The target is the ATP synthase epsilon chain from Prochlorococcus marinus.

Target sequence: MSLTLRVLAPDQSVFDGTAEEVILPSTTGLIGILPGHISLVTALDIGVMRVRTNGAWNSIALMGGFAEVEADDVTVLVNGAELGDSIDATTAEAELEQAKAKVSQMEGQEPSTEKIKAQQTFNRARARVQATK

Starting minibinder sequence: MEREYRRIVREFRAVAFEAGRIYSRVPSAQRLFRPVIELLVDLVEEFDGLSPAARRRFLRRVRRRLRSYKRRLRRIRRRARRQ

Predicted starting complex, target first:
């Protein structure tokens, strides 16, 4: 038995096929989906989704979004997605370093739009690095 | 209320799926996709915390936006067929 999985970002279908298992970065924690899973709708964090096909795991960095599971059909709608294999790890690590420094510079500041954006940039960079591993 | 919530999610999913299918022919469909995602995230995150009356008002606003997005998608699909 298998799942049908579709991962859609604004500019492309990132994945469209069958999967043995899907692990979603839900705002409530990681959720594992196997065939026969009950219906589910959840918001997704900026994080890493994992997909098992033909016994092998692959990672997809997700920039936040939503997922629906119904009748072994998993649909993931996200603000952005990158296959882990397509991410240059060296570049991603450098971007994470820069984002971390920016967040550190704002430590102790009052809440602001700039501070929120810096945190989001850090979260995105972290997810991209995690997806390369 | 639960049944209507699930129906709205399915309709938004359908809009996003159709936009993705025509991206190669009509790049402007990309503009439709992102607002749909943002609205769905808001719906999922806020709905459970609302009172019954507030849920009804929220769903009315979401449904109105959904109709607007469906109209835009139909226009985009017509352009794709003509190209």
């Amino acid at each position: 038995m298998s799942l049908t999985l579709r991962v859609l970002a604004p500019d492309q279908s990132v994945f469209d096929g069958t999967a043995e298992e899907v692990i979603l970065p839900s705002t409530t924690g990681l959720i594992g989906i196997l065939p026969g899973h009950i219906s589910l709708v959840t918001a997704l964090d900026i994080g890493v989704m994992r997909v098992r096909t033909n016994g092998a795991w692959n990672s997809i960095a997700l920039m936040g979004g939503f997922a629906e599971v119904e009748a072994d059909d998993v649909t993931v709608l996200v603000n952005g997605a990158e296959l882990g294999d397509s991410i240059d790890a060296t570049t991603a690590e450098a971007e994470l370093e820069q984002a971390k420094a920016k967040v550190s510079q704002m430590e102790g500041q009052e809440p602001s739009t700039e501070k929120i954006k810096a945190q989001q940039t850090f979260n995105r960079a972290r997810a991209r690095v995690q997806a390369t591993k | 209320m639960e049944r209507e919530y699930r129906r709205i999610v399915r309709e938004f999913r359908a809009v996003a799926f159709e936009a993705g299918r025509i991206y190669s022919r009509v790049p402007s469909a990309q503009r439709l996709f992102r607002p749909v995602i943002e609205l769905l995230v808001d719906l999922v995150e806020e709905f459970d915390g609302l009172s019954p009356a507030a849920r009804r008002r929220f769903l009315r606003r979401v449904r109105r936006r959904l109709r607007s997005y469906k109209r835009r998608l139909r226009r985009i699909r017509r352009r794709a067929r003509r190209q």

All structures and binding outcomes described here are computational predictions, not measurements.

The first design combines F33A and L40D in the binder's second helix. The starting binder has no reliably modelled position on the target, so neither old residue has known contacts. The pair is predicted to destabilize the complex, and the starting sequence remains the incumbent, the best design so far. The variant's placement is equally uncertain. Shrinking one hydrophobic side chain and replacing another with a charge may remove useful nonpolar surface, but no contacts are available to test that idea.

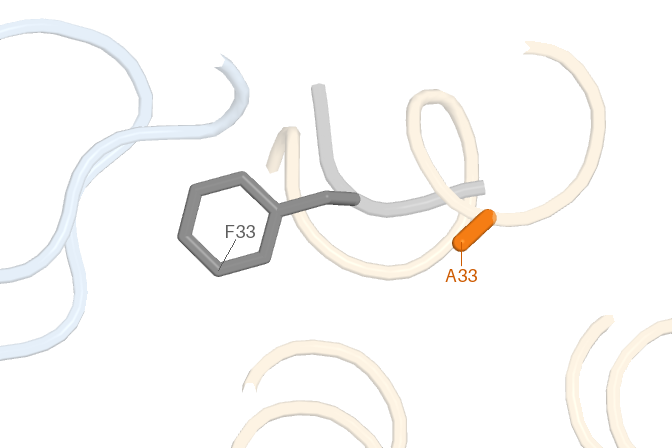
F33A, with the old binder laid onto the new pose and no target residue near enough to draw; close-ups show the old side chain in gray, the new one in orange and target residues in blue. Only one of the repeated predictions is pictured each time, with dashes for its possible hydrogen bonds; the text goes by what most predictions agree on, which may be fewer bonds.

The next design makes the substitution G20H in the first helix, where the glycine has no side chain and no assignable contacts. This is predicted to stabilize the complex greatly, and the design becomes the incumbent. The binder now has a defined pose, in which H20 lies against target L8, Q12 and S13 and hydrogen bonds to the backbone of target A9. Histidine offers a flat ring for packing together with nitrogens for directional hydrogen bonds, a combination that probably fixes the helix at this spot.

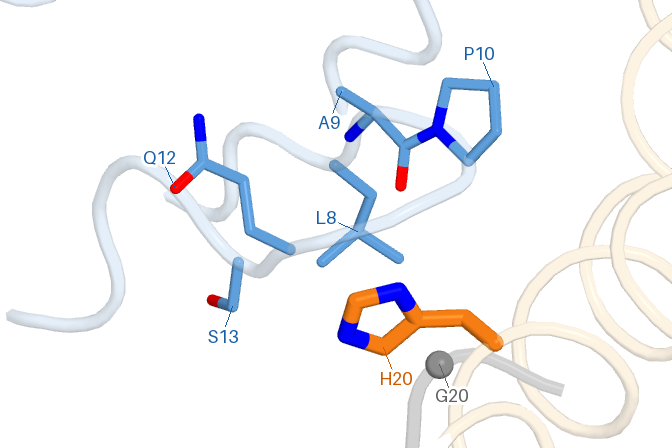
G20H beside target L8, A9, P10, Q12 and S13.

F17M alters the same helix one turn earlier, where the phenylalanine touches target R6, L8, T75 and L77. The substitution is predicted to stabilize the complex and is carried forward. In this model the methionine touches only R6, so the gain does not come from more extensive contact. A flexible chain may fit these target strands more easily than a rigid ring, letting neighboring residues settle.

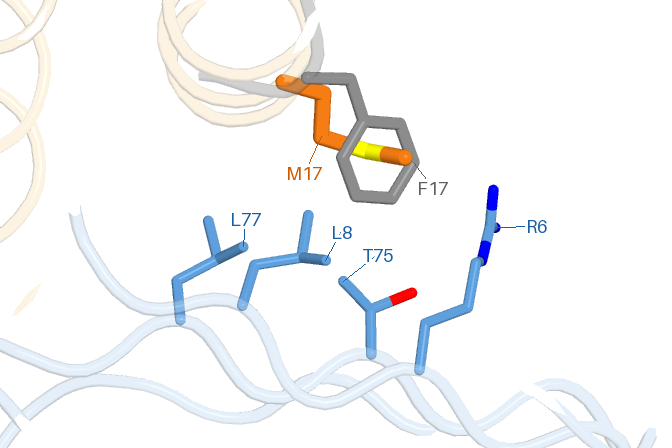
F17M with target R6, L8, T75 and L77.

H20A and E45Q are tried together. Binder H20 contacts target L8, Q12 and S13 and by now hydrogen bonds to the backbone of both A9 and Q12, while binder E45, in the second helix, rests against target A43. The prediction is a strongly destabilized complex, and the incumbent stands. Q45 keeps the contact with A43, but A20 merely grazes L8 and makes no hydrogen bonds. The substitutions are not separated here, although the earlier gain from G20H makes loss of the histidine the likelier cause.

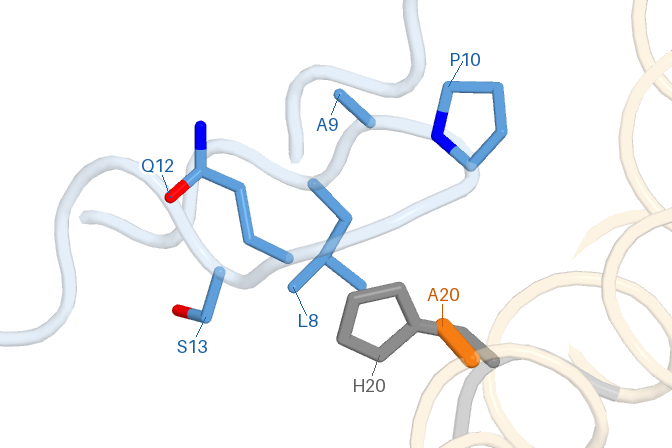
H20A with target L8, A9, P10, Q12 and S13.

Y23G removes a first-helix tyrosine that leans on D11 in a target loop. The change is predicted to stabilize the complex, and this design takes over as the incumbent. The glycine makes no lasting contact, but binder Q30 now reaches D11. Binder I37 loses touch with target V78, and binder V44 with target V41. Since glycine usually costs helix stability, the benefit may come from clearing a bulky ring away from the loop and letting the binder reseat.

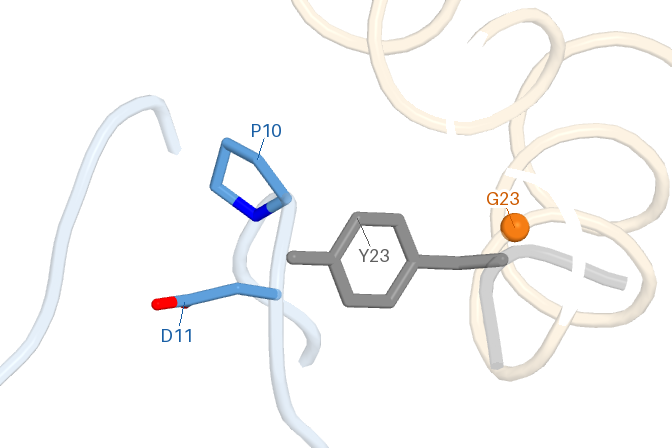
Y23G near target P10 and D11.

Two conservative substitutions follow, R13K and I37V. In the first helix, R13 lies against target E68 and forms a salt bridge with it; in the second, I37 touches target L77. Together they are predicted to stabilize the complex, and both enter the incumbent. K13 preserves the salt bridge and also contacts target T75, while V37 still meets L77. Slightly smaller side chains with the same chemistry may fit the strands more closely, though the gain cannot be assigned to either alone.

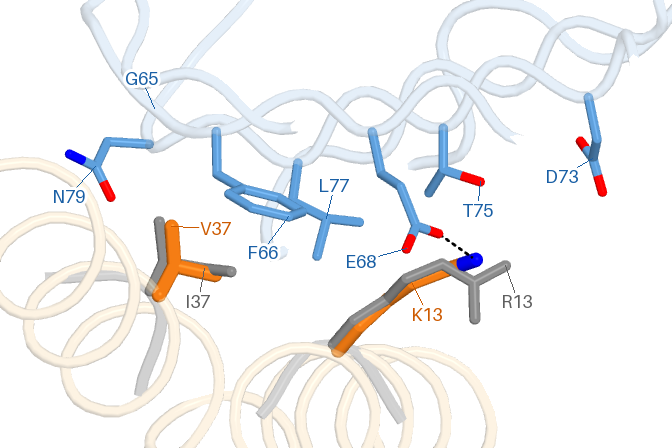
R13K and I37V with target G65, F66, E68, D73, T75, L77 and N79.

F33M replaces a second-helix ring that covers target L8, A9, P10 and L77. The predicted stability of the complex is essentially unchanged, so the incumbent keeps F33. Methionine retains L8, A9 and P10 but gives up L77. This nonpolar patch appears to accept a sizeable hydrophobic side chain whether or not it is aromatic.

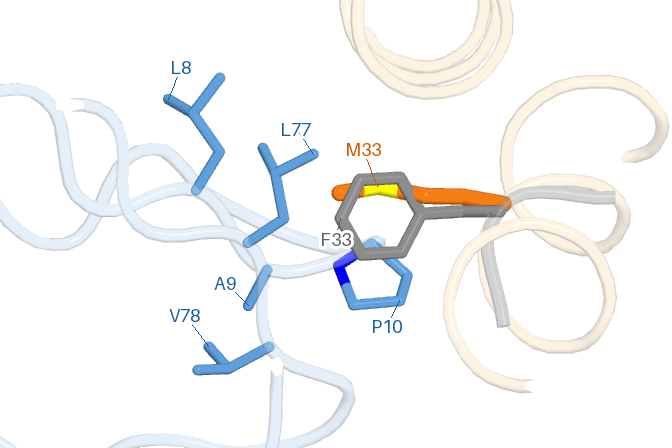
F33M with target L8, A9, P10, L77 and V78.

A29G changes a second-helix alanine that has no persistent contact with the target. It is predicted to leave the complex about as stable as before and is not adopted. G29 also stays clear of the target. Elsewhere, binder R34 gains a contact with target P10 and a backbone hydrogen bond with N79, binder V44 reaches target A43, and binder Q30 loses its hydrogen bond to the P10 backbone. These small rearrangements may offset one another.

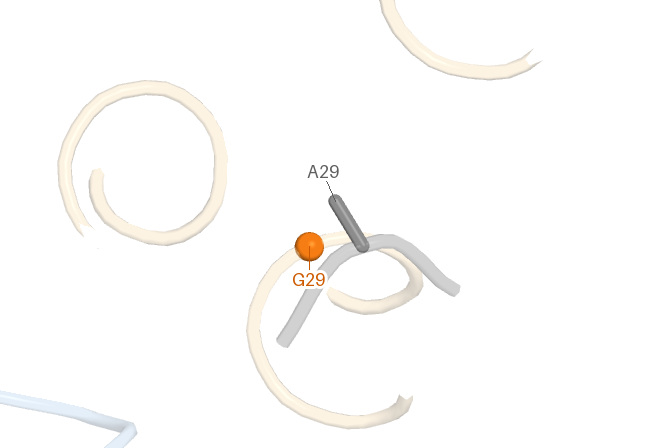
A29G, with no target residue near enough to draw.

R55Q lies in the third helix, where the arginine does not engage the target. The predicted effect on the complex is negligible, and the incumbent is retained. Glutamine makes no contact either, although the hydrogen bond from binder R34 to the backbone of target N79 disappears. The charge at position 55 is probably too remote to matter much.

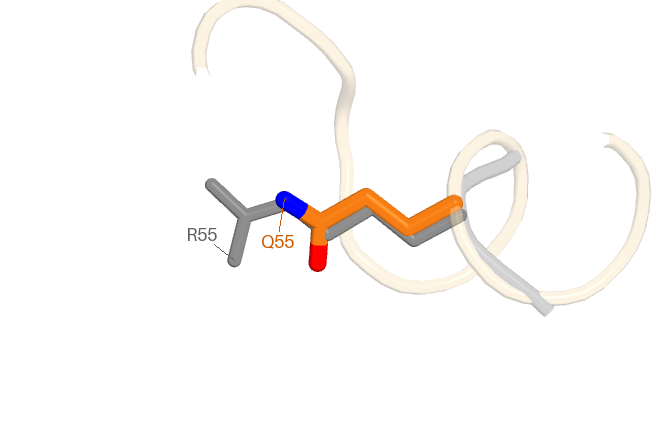
R55Q, with no target residue close enough to show.

The next design pairs R10N with L40R. R10, in the binder's first helix, only brushes target E68, and L40, in its second, lies against target F66. This combination is predicted to destabilize the complex severely and is set aside. N10 has no stable contact, while R40 stays on F66 and forms a salt bridge with E68. Binder K13, however, loses its own bridge to that glutamate. Binder V9 also leaves target F66 and binder M17 leaves T75, although binder V37 now reaches F66.

One reading is that R40 competes with K13 for E68 and disturbs the first helix, though the loss of R10 could also contribute. A new salt bridge need not be a net gain when its partner is already engaged.

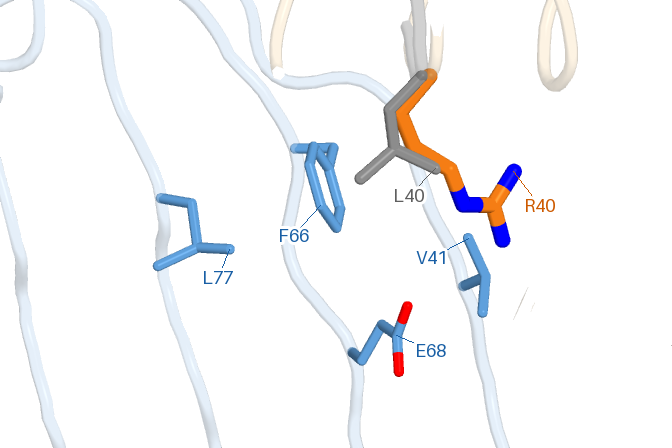
L40R with target V41, F66, E68 and L77.

L40A revisits the binder leucine that touches target F66, this time on its own. The complex is predicted to be neither more nor less stable to any clear degree, so the leucine stays. Alanine still contacts F66, and the first helix adjusts. Binder V9 moves from target F66 to V41, binder K13 and M17 reach target L77, M17 leaves T75, and binder H20 loses its hydrogen bond to target Q12. Bulk at position 40 thus seems dispensable. The earlier losses with aspartate and arginine could reflect a poor tolerance of charge, but each came with a second substitution.

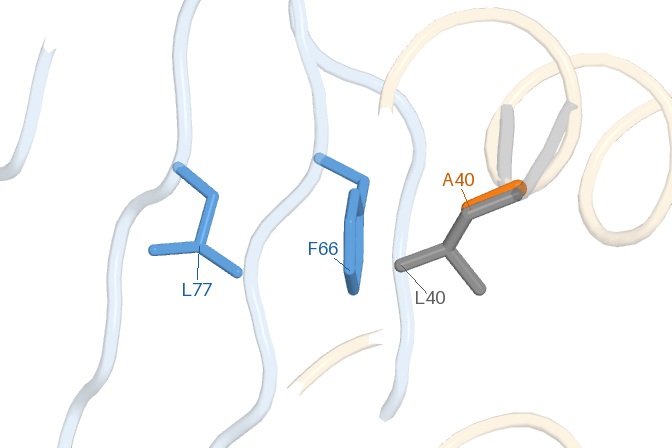
L40A with target F66 and L77.

K13N replaces the first-helix lysine that contacts target E68 and T75 and pairs with the charge of E68. A large destabilization of the complex is predicted, and the incumbent keeps its lysine. Asparagine still hydrogen bonds to E68, but both the salt bridge and the packing are gone. Arginine and lysine each provide a positive charge at the end of a long chain, and a short, neutral amide appears to be a poor substitute even when it reaches the same partner.

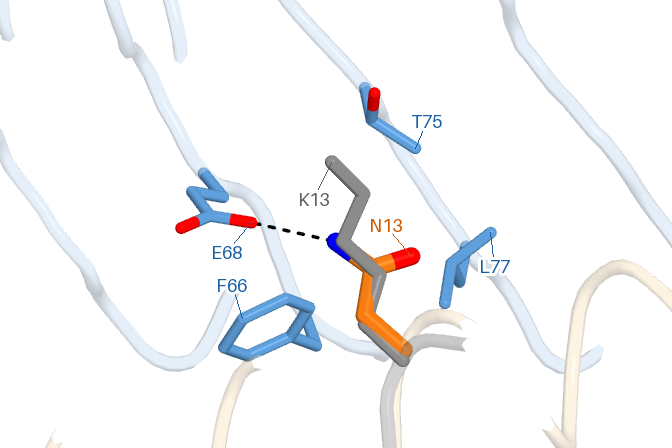
K13N with target F66, E68, T75 and L77.

V9A and V44I change valines on different binder helices. V9, on the first, touches target F66, and V44, on the second, touches target V41, T42 and F66. The design is predicted to destabilize the complex and is not kept. Binder A9 no longer holds a contact with the target, and I44 retains T42 and F66 but loses V41 despite its greater size. Binder Q30 also loses its hydrogen bond to target P10. Poorer packing around F66 is a plausible cause, and either substitution could be responsible.

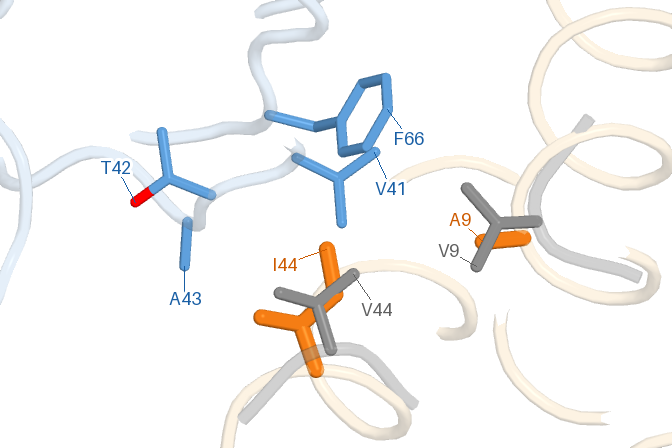
V44I and V9A with target V41, T42, A43 and F66.

R34L exchanges a second-helix arginine that lies along target N79 and hydrogen bonds to its backbone. Little change in the stability of the complex is predicted, and the incumbent holds. Leucine touches target P10 and N79, while binder H20 loses its packing against target Q12. Nonpolar contact may make up for the missing hydrogen bond, or that bond may contribute little, as its loss in the R55Q design also suggests.

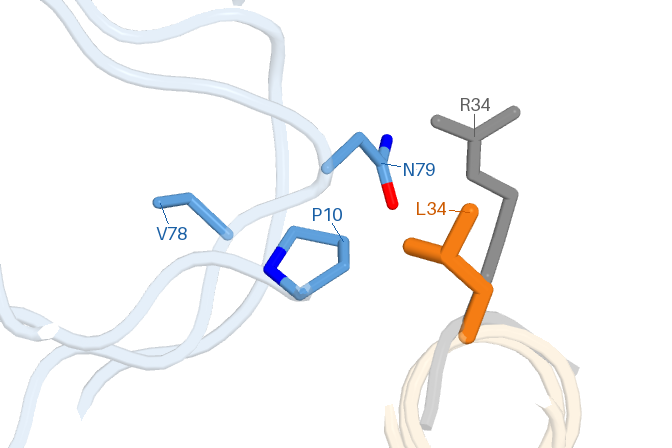
R34L with target P10, V78 and N79.

R34L is then combined with R74A, again starting from the incumbent. Binder R34 has its contact and hydrogen bond with target N79, whereas R74, in the third helix, has no steady partner on the target. The pair is predicted to be neutral for the complex, and neither substitution is retained. The contacts repeat those of R34L alone, and A74 stays away from the target. Position 74 therefore seems to play little part in recognition.

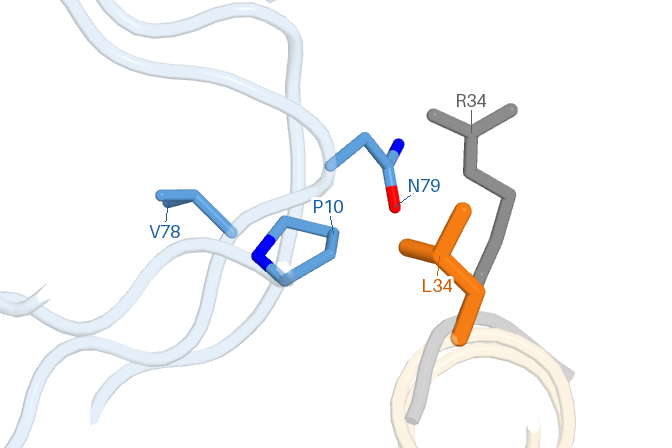
R34L in the design that also carries R74A, with target P10, V78 and N79.

E45R reverses the charge of the second-helix residue that rests on target A43. Predicted stability stays about level, leaving the incumbent in place. Arginine keeps the A43 contact and hydrogen bonds to the backbone of target L44. Binder V44 also reaches A43, and binder R34 gains a backbone hydrogen bond with target N79. The additions bring no clear benefit, perhaps because exposed polar groups are about as well satisfied by water.

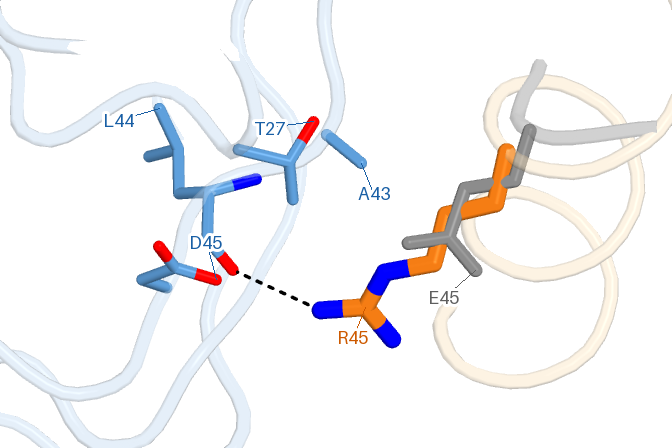
E45R with target T27, A43, L44 and D45.

E38Q neutralizes a second-helix glutamate that only skims target N79. It is predicted to have no appreciable effect on the complex and is not carried forward. The glutamine has no lasting contact, which suggests that this position is peripheral and its charge unimportant.

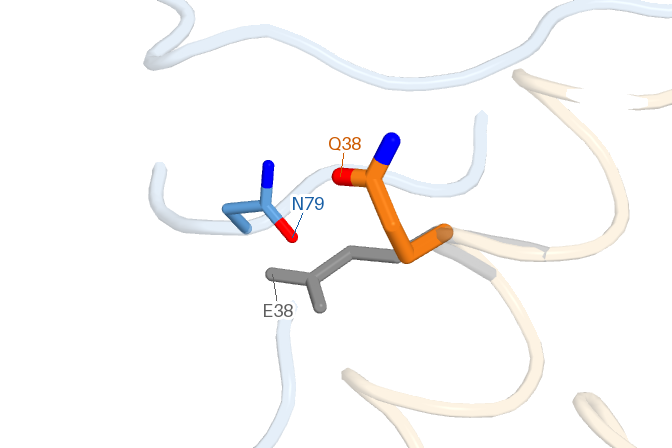
E38Q near target N79.

E45V puts a short, branched hydrophobic residue in place of the binder glutamate beside target A43. The complex is predicted to remain about equally stable, and the incumbent is unchanged. Valine makes only a glancing contact with A43. With glutamate, arginine and valine performing alike, position 45 appears to contribute little, which supports H20A as the main cause of the earlier loss with H20A and E45Q.

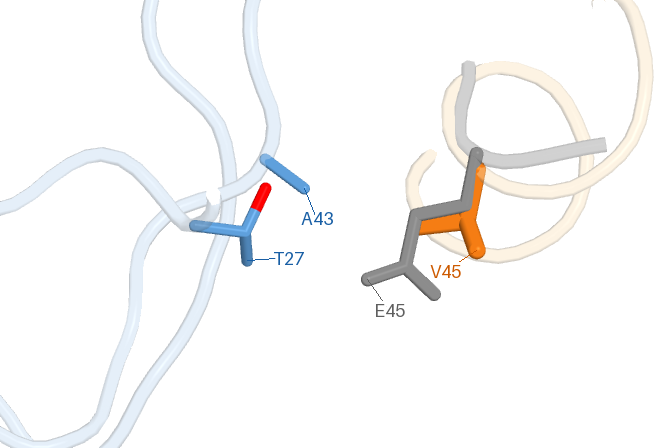
E45V with target T27 and A43.

The best design overall carries R13K, F17M, G20H, Y23G and I37V. These substitutions are predicted to stabilize the complex greatly relative to the start, and the interface is now modelled with confidence.

Final sequence: MEREYRRIVREFKAVAMEAHRIGSRVPSAQRLFRPVVELLVDLVEEFDGLSPAARRRFLRRVRRRLRSYKRRLRRIRRRARRQ

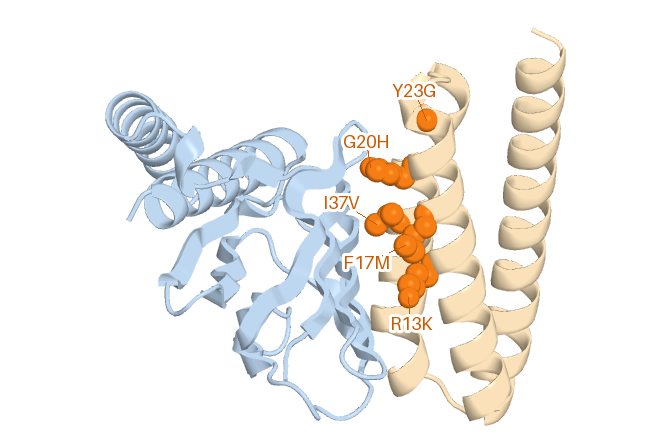
The whole final complex, with the target in pale blue, the binder in pale orange and side chains that differ from the start as orange spheres.

The predictions favor a binder that lays two helices across the target's strands and adjoining loops, with a polar anchor at each of two first-helix positions. Position 20 favors histidine, which fits against target L8, Q12 and S13 and hydrogen bonds to the backbone of A9 and Q12. Position 13 favors a long, positive side chain, lysine in the best design, paired with target E68. Between them, methionine is preferred to phenylalanine at position 17, where it finally contacts target L8 and T75. At position 23, glycine is preferred to tyrosine, and binder Q30 engages the nearby target loop at P10 and D11.

The rest of the modelled interface is largely nonpolar. Phenylalanine or methionine at position 33 covers target L8, A9 and P10, and binder V37 meets target L77. Binder V9, L40 and V44 gather around target F66, with binder V41 next to target G65, and position 40 also accepts alanine. Positions 29, 34, 38, 45, 55 and 74 tolerate the substitutions tried without a predicted gain. The predictions argue most clearly against a tiny residue at position 20 or a short, neutral one at position 13. Evidence from paired substitutions also suggests avoiding a charge at position 40 and changes to the valines flanking target F66.